# Designing a minibinder against a phage gp6-like connector protein

How can a small protein cover a helical surface that mixes oily side chains with charged and polar ones? Nonpolar groups gain from burial, while polar groups need partners to replace the water they lose. This was the problem posed by a site on the phage gp6-like head-tail connector protein from Clostridium.

Target sequence: MDLEQVKKFLRVDFSEDDTYITLLIDVAKEYIVDAVGKYDETSARYKLLLFNIVSTLYENRQYTIDRSNEKVAYTLKSIILQLQL

Starting binder, 67 residues: DEEFIRRLNEGSDEGLAYLEELVKNDSLSELRDKVKSYALEAVKNGYMDAASIYAQVLYAVEKAENQ

Here is the predicted structure of the unmutated complex.
Amino acid sequence: MDLEQVKKFLRVDFSEDDTYITLLIDVAKEYIVDAVGKYDETSARYKLLLFNIVSTLYENRQYTIDRSNEKVAYTLKSIILQLQL
Amino acid sequence: DEEFIRRLNEGSDEGLAYLEELVKNDSLSELRDKVKSYALEAVKNGYMDAASIYAQVLYAVEKAENQ
């Protein structure tokens, strides 16, 4: 599964999140390997599962920003800034 | 620990405090390993808000490690 296929599924046509989406793909693949023993890139079933996991993780980032548990959003932003220093 | 993952998924003060303690107390490599493990456990249990939070922290850790 490559980045451009996943971006088409997510309907993302910009490159700013490419590194983050790549990380989400890796997390999803590791989950699938842990859960079922392997990941088969030729299988539509595994592709669909990967798409759904990545889509949920990506969209939930937007919910964290937009859905206004303000304390969660502020805490996450603070943590991210701490790690950059 | 699944309990703190669930509490983070709920957005509770306890879940947030635990995450903050990990960031304060662990080296970057320890934090990376723990947060990746927690992201996977969160996906396994369907705690997708927590999973997304851990993934965002994991991303920041990996950026910090690469400088």

All structures and outcomes here were computed, not measured, with each design judged at its predicted interface.

The binder initially met the target through helices 2, 3 and 4. Each round altered the best design so far and was compared with it.

## Round 1: M48→R

M48→R versus the starting design gave the predicted binding advantage to the start. In binder helix 4, M48 had rested on target T56 and L57, with a backbone hydrogen bond to target N60. Arginine found no lasting partner, and binder D49 and S52 each lost a hydrogen bond. A charged tip probably suited this patch less than methionine's nonpolar chain.

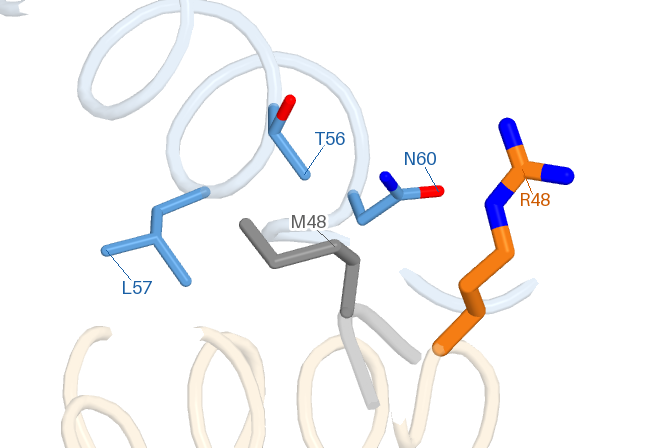
M48→R near target T56, L57 and N60, with the old side chain gray, the new one orange and target residues blue. Only one of the repeated predictions is pictured each time, with dashes for its possible hydrogen bonds; the discussion ignores those that don't recur across predictions.

## Round 2: Q56→E

Q56→E, in helix 4, was predicted to destabilize binding. Glutamate kept glutamine's contacts with target Y20, R61 and L76 and added a salt bridge to R61, but binder S52 lost its hydrogen bond to that arginine's backbone. Partly burying a charge may have cost more than the ion pair repaid.

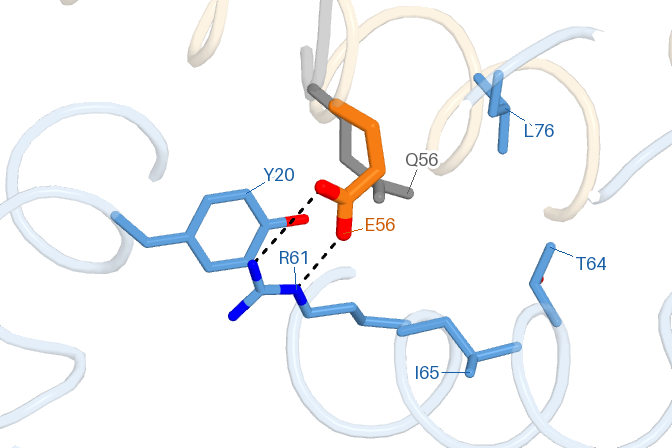
Q56→E among target Y20, R61, T64, I65 and L76.

## Round 3: L16→W, K44→I, S52→Y and Y59→I

With these changes, the binder likely ranked far below the starting design. No reliable bound arrangement emerged. Previously, binder L16 had lain against target K71, V72 and T75, K44 had grazed target Y31, S52 had hydrogen-bonded to the target backbone, and Y59 had covered target T19, Y20 and L23. Crowding was plausible, but no single change could be blamed.

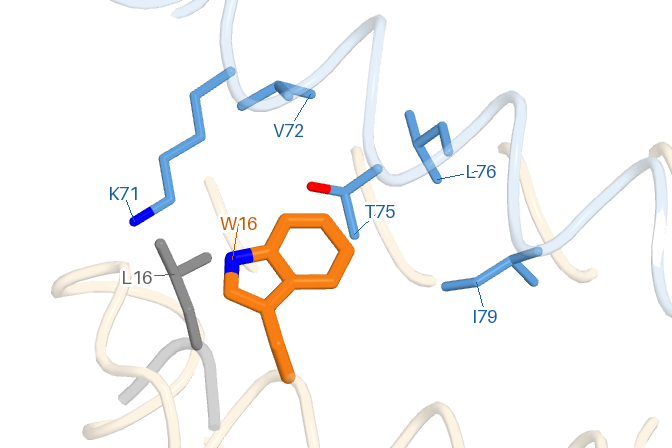
L16→W beside target K71, V72, T75, L76 and I79.

## Round 4: V57→Y

Between V57→Y and the starting design, predicted binding strongly favored the start. The valine, in helix 4, had sat against target I79, whereas the variant could not be placed with confidence. The aromatic ring was probably too large for that space.

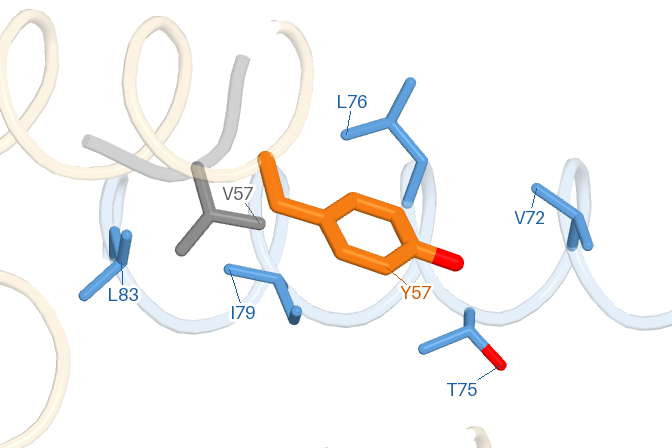
V57→Y near target V72, T75, L76, I79 and L83.

## Round 5: D49→R

D49→R, in helix 4, was predicted to stabilize binding and was carried forward. Aspartate had hydrogen-bonded to target N60, while arginine brushed target N60, Y63, T64, N69 and V72. Binder M48 also lost its hydrogen bond to N60. Longer reach over this largely polar patch may have helped, though such light contacts did not fully explain the gain.

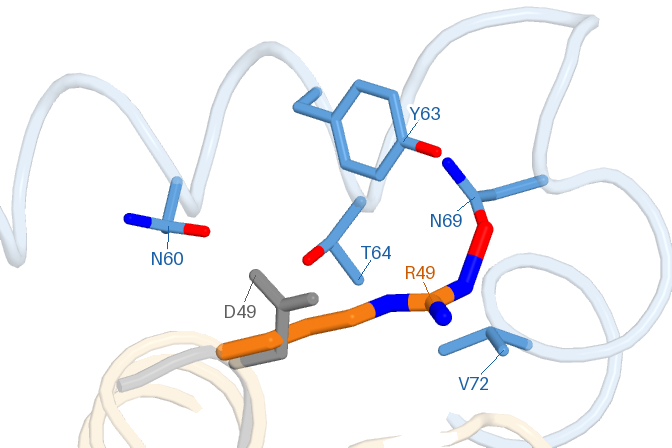
D49→R beside target N60, Y63, T64, N69 and V72.

## Round 6: D13→N, E20→P, K36→A and R49→A

This variant was expected to rank far below the best design so far, and its placement was uncertain. The changes removed the charges behind two salt bridges, binder D13 to target K71 and binder K36 to target E30, and shortened R49. Proline, which disrupts helices, replaced a helix 2 residue touching target T75. Any of these could have contributed.

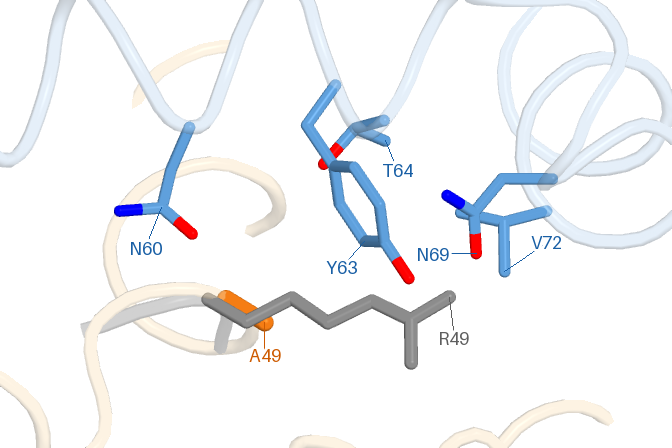
R49→A near target N60, Y63, T64, N69 and V72, with the variant laid onto the earlier design's pose.

## Round 7: L16→Y, L19→V, V23→H and L58→I

Against this variant, the best design so far held a large predicted advantage. No trustworthy complex was obtained. In helix 2, binder L16, L19 and V23 had lined the target stretch from K71 to L83, while binder L58 had met target L23. Reshaping so much nonpolar surface may have spoiled the fit, but the effects were inseparable.

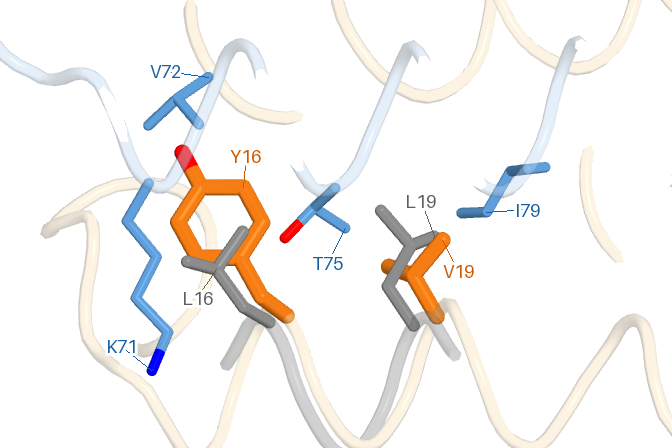
L16→Y and L19→V facing target K71, V72, T75 and I79.

## Round 8: L19→N

L19→N was computed to be strongly destabilizing for binding. Leucine had covered target I79, asparagine held no consistent contact, and binder V23 came away from target I79 and L83. A short, polar amide was apparently a poor partner for isoleucine's hydrocarbon surface.

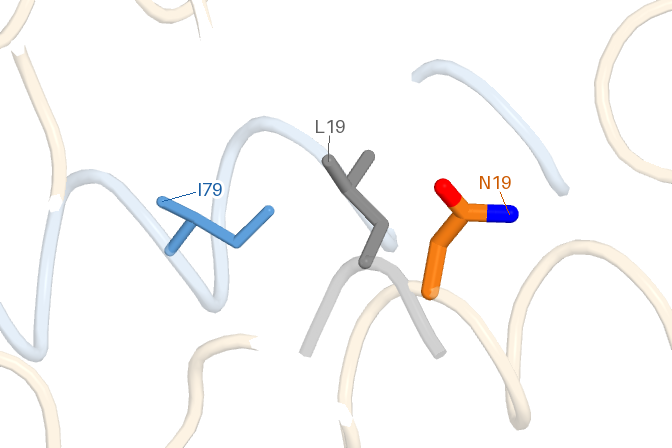
L19→N opposite target I79.

## Round 9: L40→Y

With L40→Y, the binder likely fell far below the best design so far. From helix 3, leucine had spanned target V27, E30 and Y31, of which tyrosine retained only E30. The rigid ring probably could not settle where the branched chain had fitted.

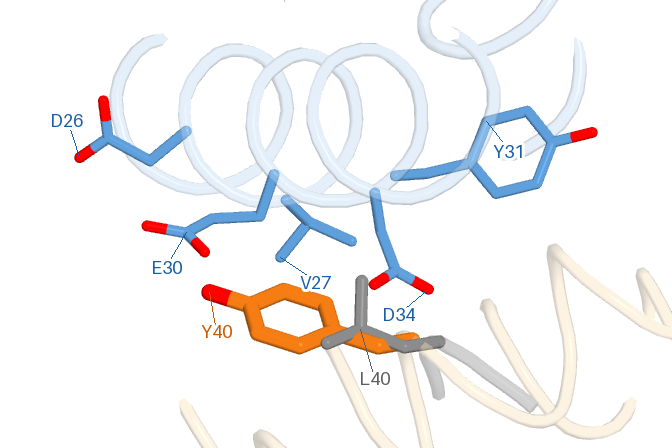
L40→Y near target D26, V27, E30, Y31 and D34.

## Round 10: Y59→N

Y59→N versus the best design so far gave the predicted advantage to the variant, which took its place. In helix 4, asparagine kept tyrosine's contacts with target Y20 and L23 but gave up T19. Binder Q56 gained a hydrogen bond to target T64, although some packing elsewhere was lost. Removing the ring may have let the helix settle differently.

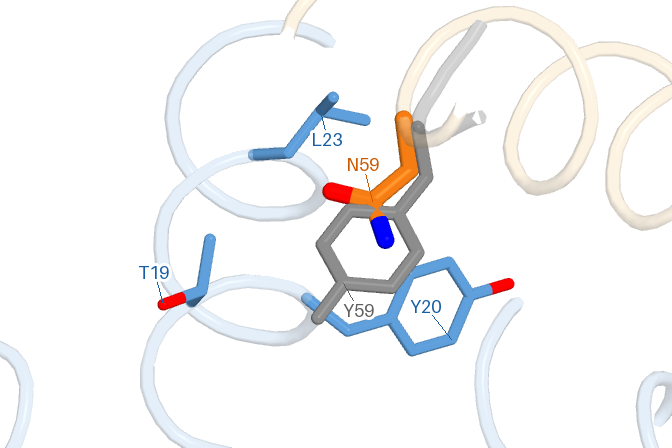
Y59→N beside target T19, Y20 and L23.

## Round 11: I5→V

The predicted verdict on I5→V was weaker binding. Neither side chain at this helix 1 position maintained contact with the target, and binder V23 even regained target L83. The contacts did not explain the loss.

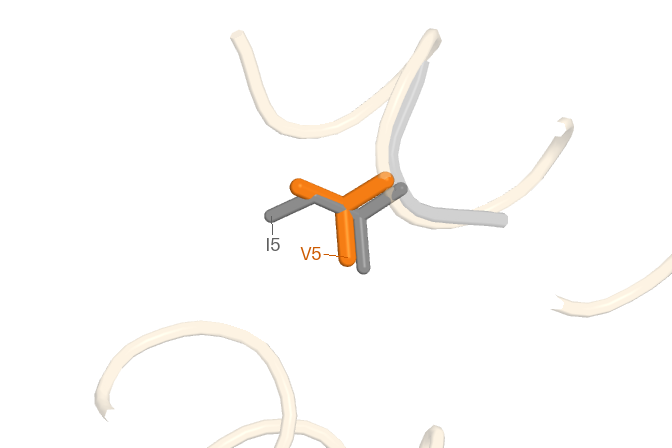
I5→V, with no target residue close enough to be drawn.

## Round 12: N9→V

N9→V likely placed the binder far below the best design so far. Asparagine, in helix 1, had only skimmed target Y63, and valine lost that touch. Binder I53 moved from target T64 to V72, and binder Q56 lost its hydrogen bond to T64, suggesting an indirect effect on how helix 4 sat.

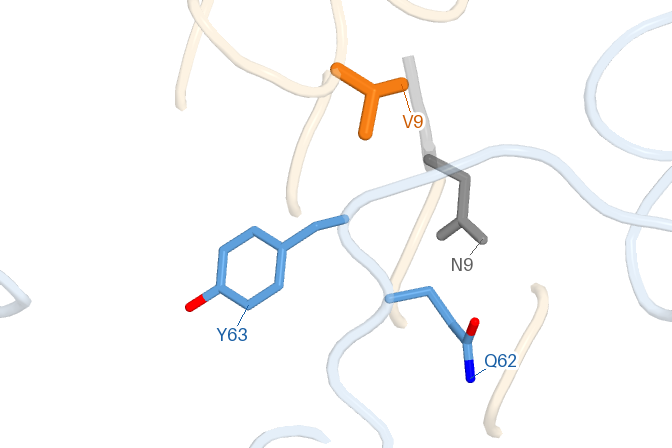
N9→V near target Q62 and Y63, with the old binder laid onto the new pose.

## Round 13: L58→Y

Set against L58→Y, the best design so far was strongly favored for predicted binding. Tyrosine kept leucine's contact with target L23 and reached target V27, but neighboring binder N59 lost L23. The added bulk may have nudged helix 4 out of position.

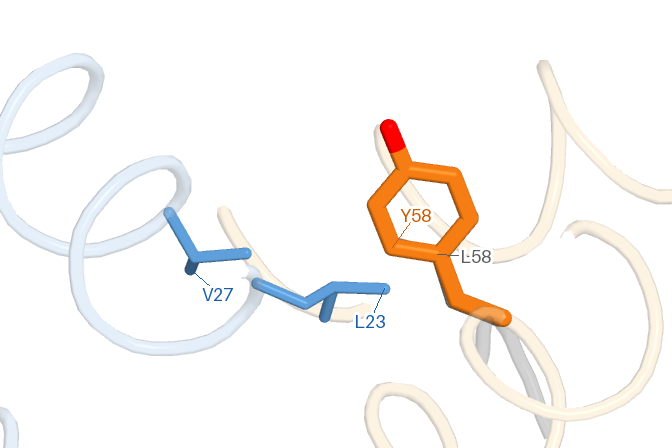
L58→Y against target L23 and V27.

## Round 14: I53→Y

I53→Y was predicted to destabilize binding greatly. In helix 4, isoleucine had leaned on target T64, whereas tyrosine met target V72 and L76. Binder Q56 lost both its L76 contact and its hydrogen bond to T64, so the ring seemed to compete with a useful neighbor.

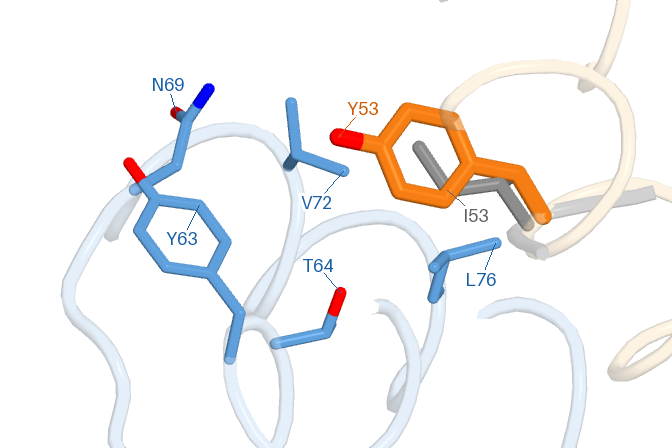
I53→Y among target Y63, T64, N69, V72 and L76.

## Round 15: A64→V

With A64→V, the binder was expected to rank far below the best design so far. Valine pressed on target L83, which alanine had only grazed, while binder N59 lost target L23. Valine's branching, less favorable in helices, may have strained helix 4, but the contacts left the size of the loss unexplained.

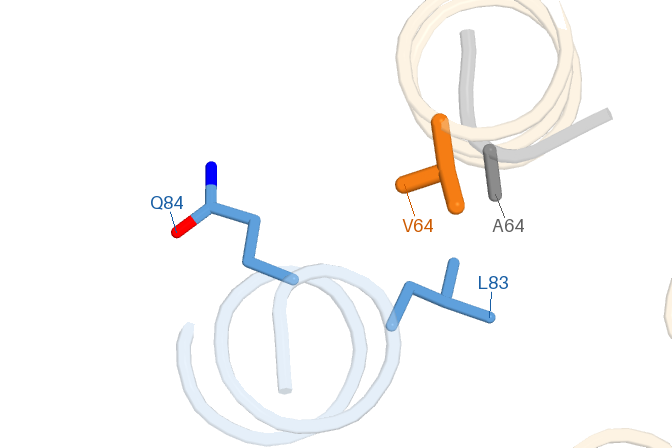
A64→V beside target L83 and Q84.

## Round 16: E20→Q, A39→L, A42→S and V43→I

These changes together won the predicted advantage over the best design so far and were kept. Binder Q20 still touched target T75. In helix 3, L39 reached target V27 where alanine had made no lasting contact, I43 stayed on target Y31, and position 42 remained unengaged. Binder A55 also gained target Y20. Fuller nonpolar packing was a plausible cause, but no change was tested alone.

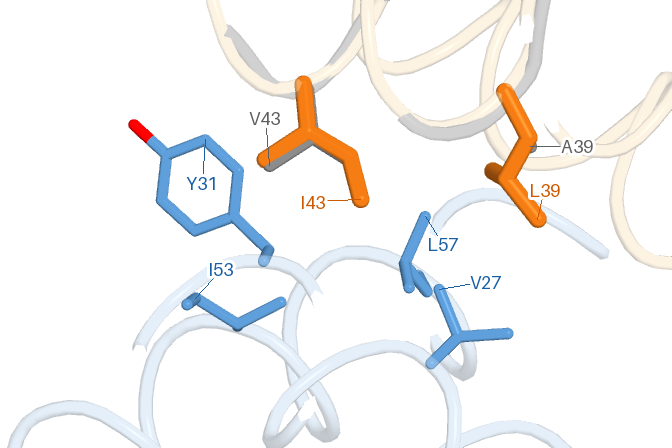
V43→I and A39→L near target V27, Y31, I53 and L57.

## The resulting design

The best design overall combined D49→R, Y59→N, E20→Q, A39→L, A42→S and V43→I. Its modelled interface was confident, and its predicted binding ranked far above the start.

Final sequence: DEEFIRRLNEGSDEGLAYLQELVKNDSLSELRDKVKSYLLESIKNGYMRAASIYAQVLNAVEKAENQ

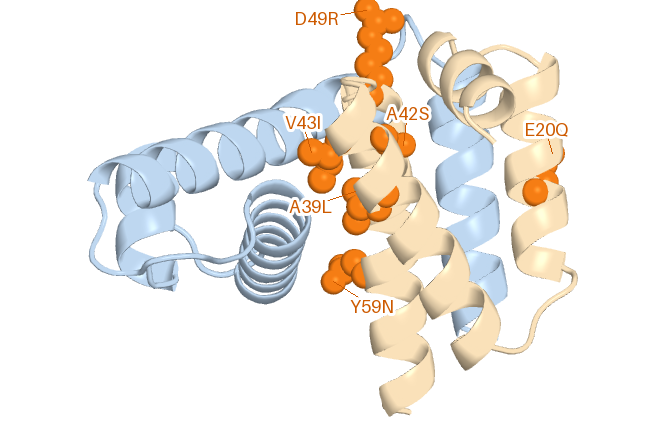
The final complex, with the target pale blue, the binder pale orange and side chains that differ from the start as orange spheres.

## What this target wants from a binder

The predictions favored aliphatic side chains over the target's nonpolar patches. Binder L19, V23 and V57 covered target I79, binder L39, L40 and I43 lay along target V27, E30 and Y31, and binder L58 met target L23. Binder M48 suited target T56 and L57, while binder L16, A60 and V61 lined the target helix running from K71 to L83.

Among polar binder residues, the predictions favored neutral Q56 reaching target R61 and T64, long R49 beside target Y63, and compact N59 beside target Y20. Binder S52 hydrogen-bonded to the target backbone, and binder D13 and K36 paired with target K71 and E30, though none of these was tested alone.

The predictions disfavored tyrosine at binder positions 40, 53, 57 and 58, asparagine at 19, arginine at 48, glutamate at 56, and valine at 5, 9 and 64. An extra contact or salt bridge was no guarantee of better predicted binding when neighboring residues lost theirs.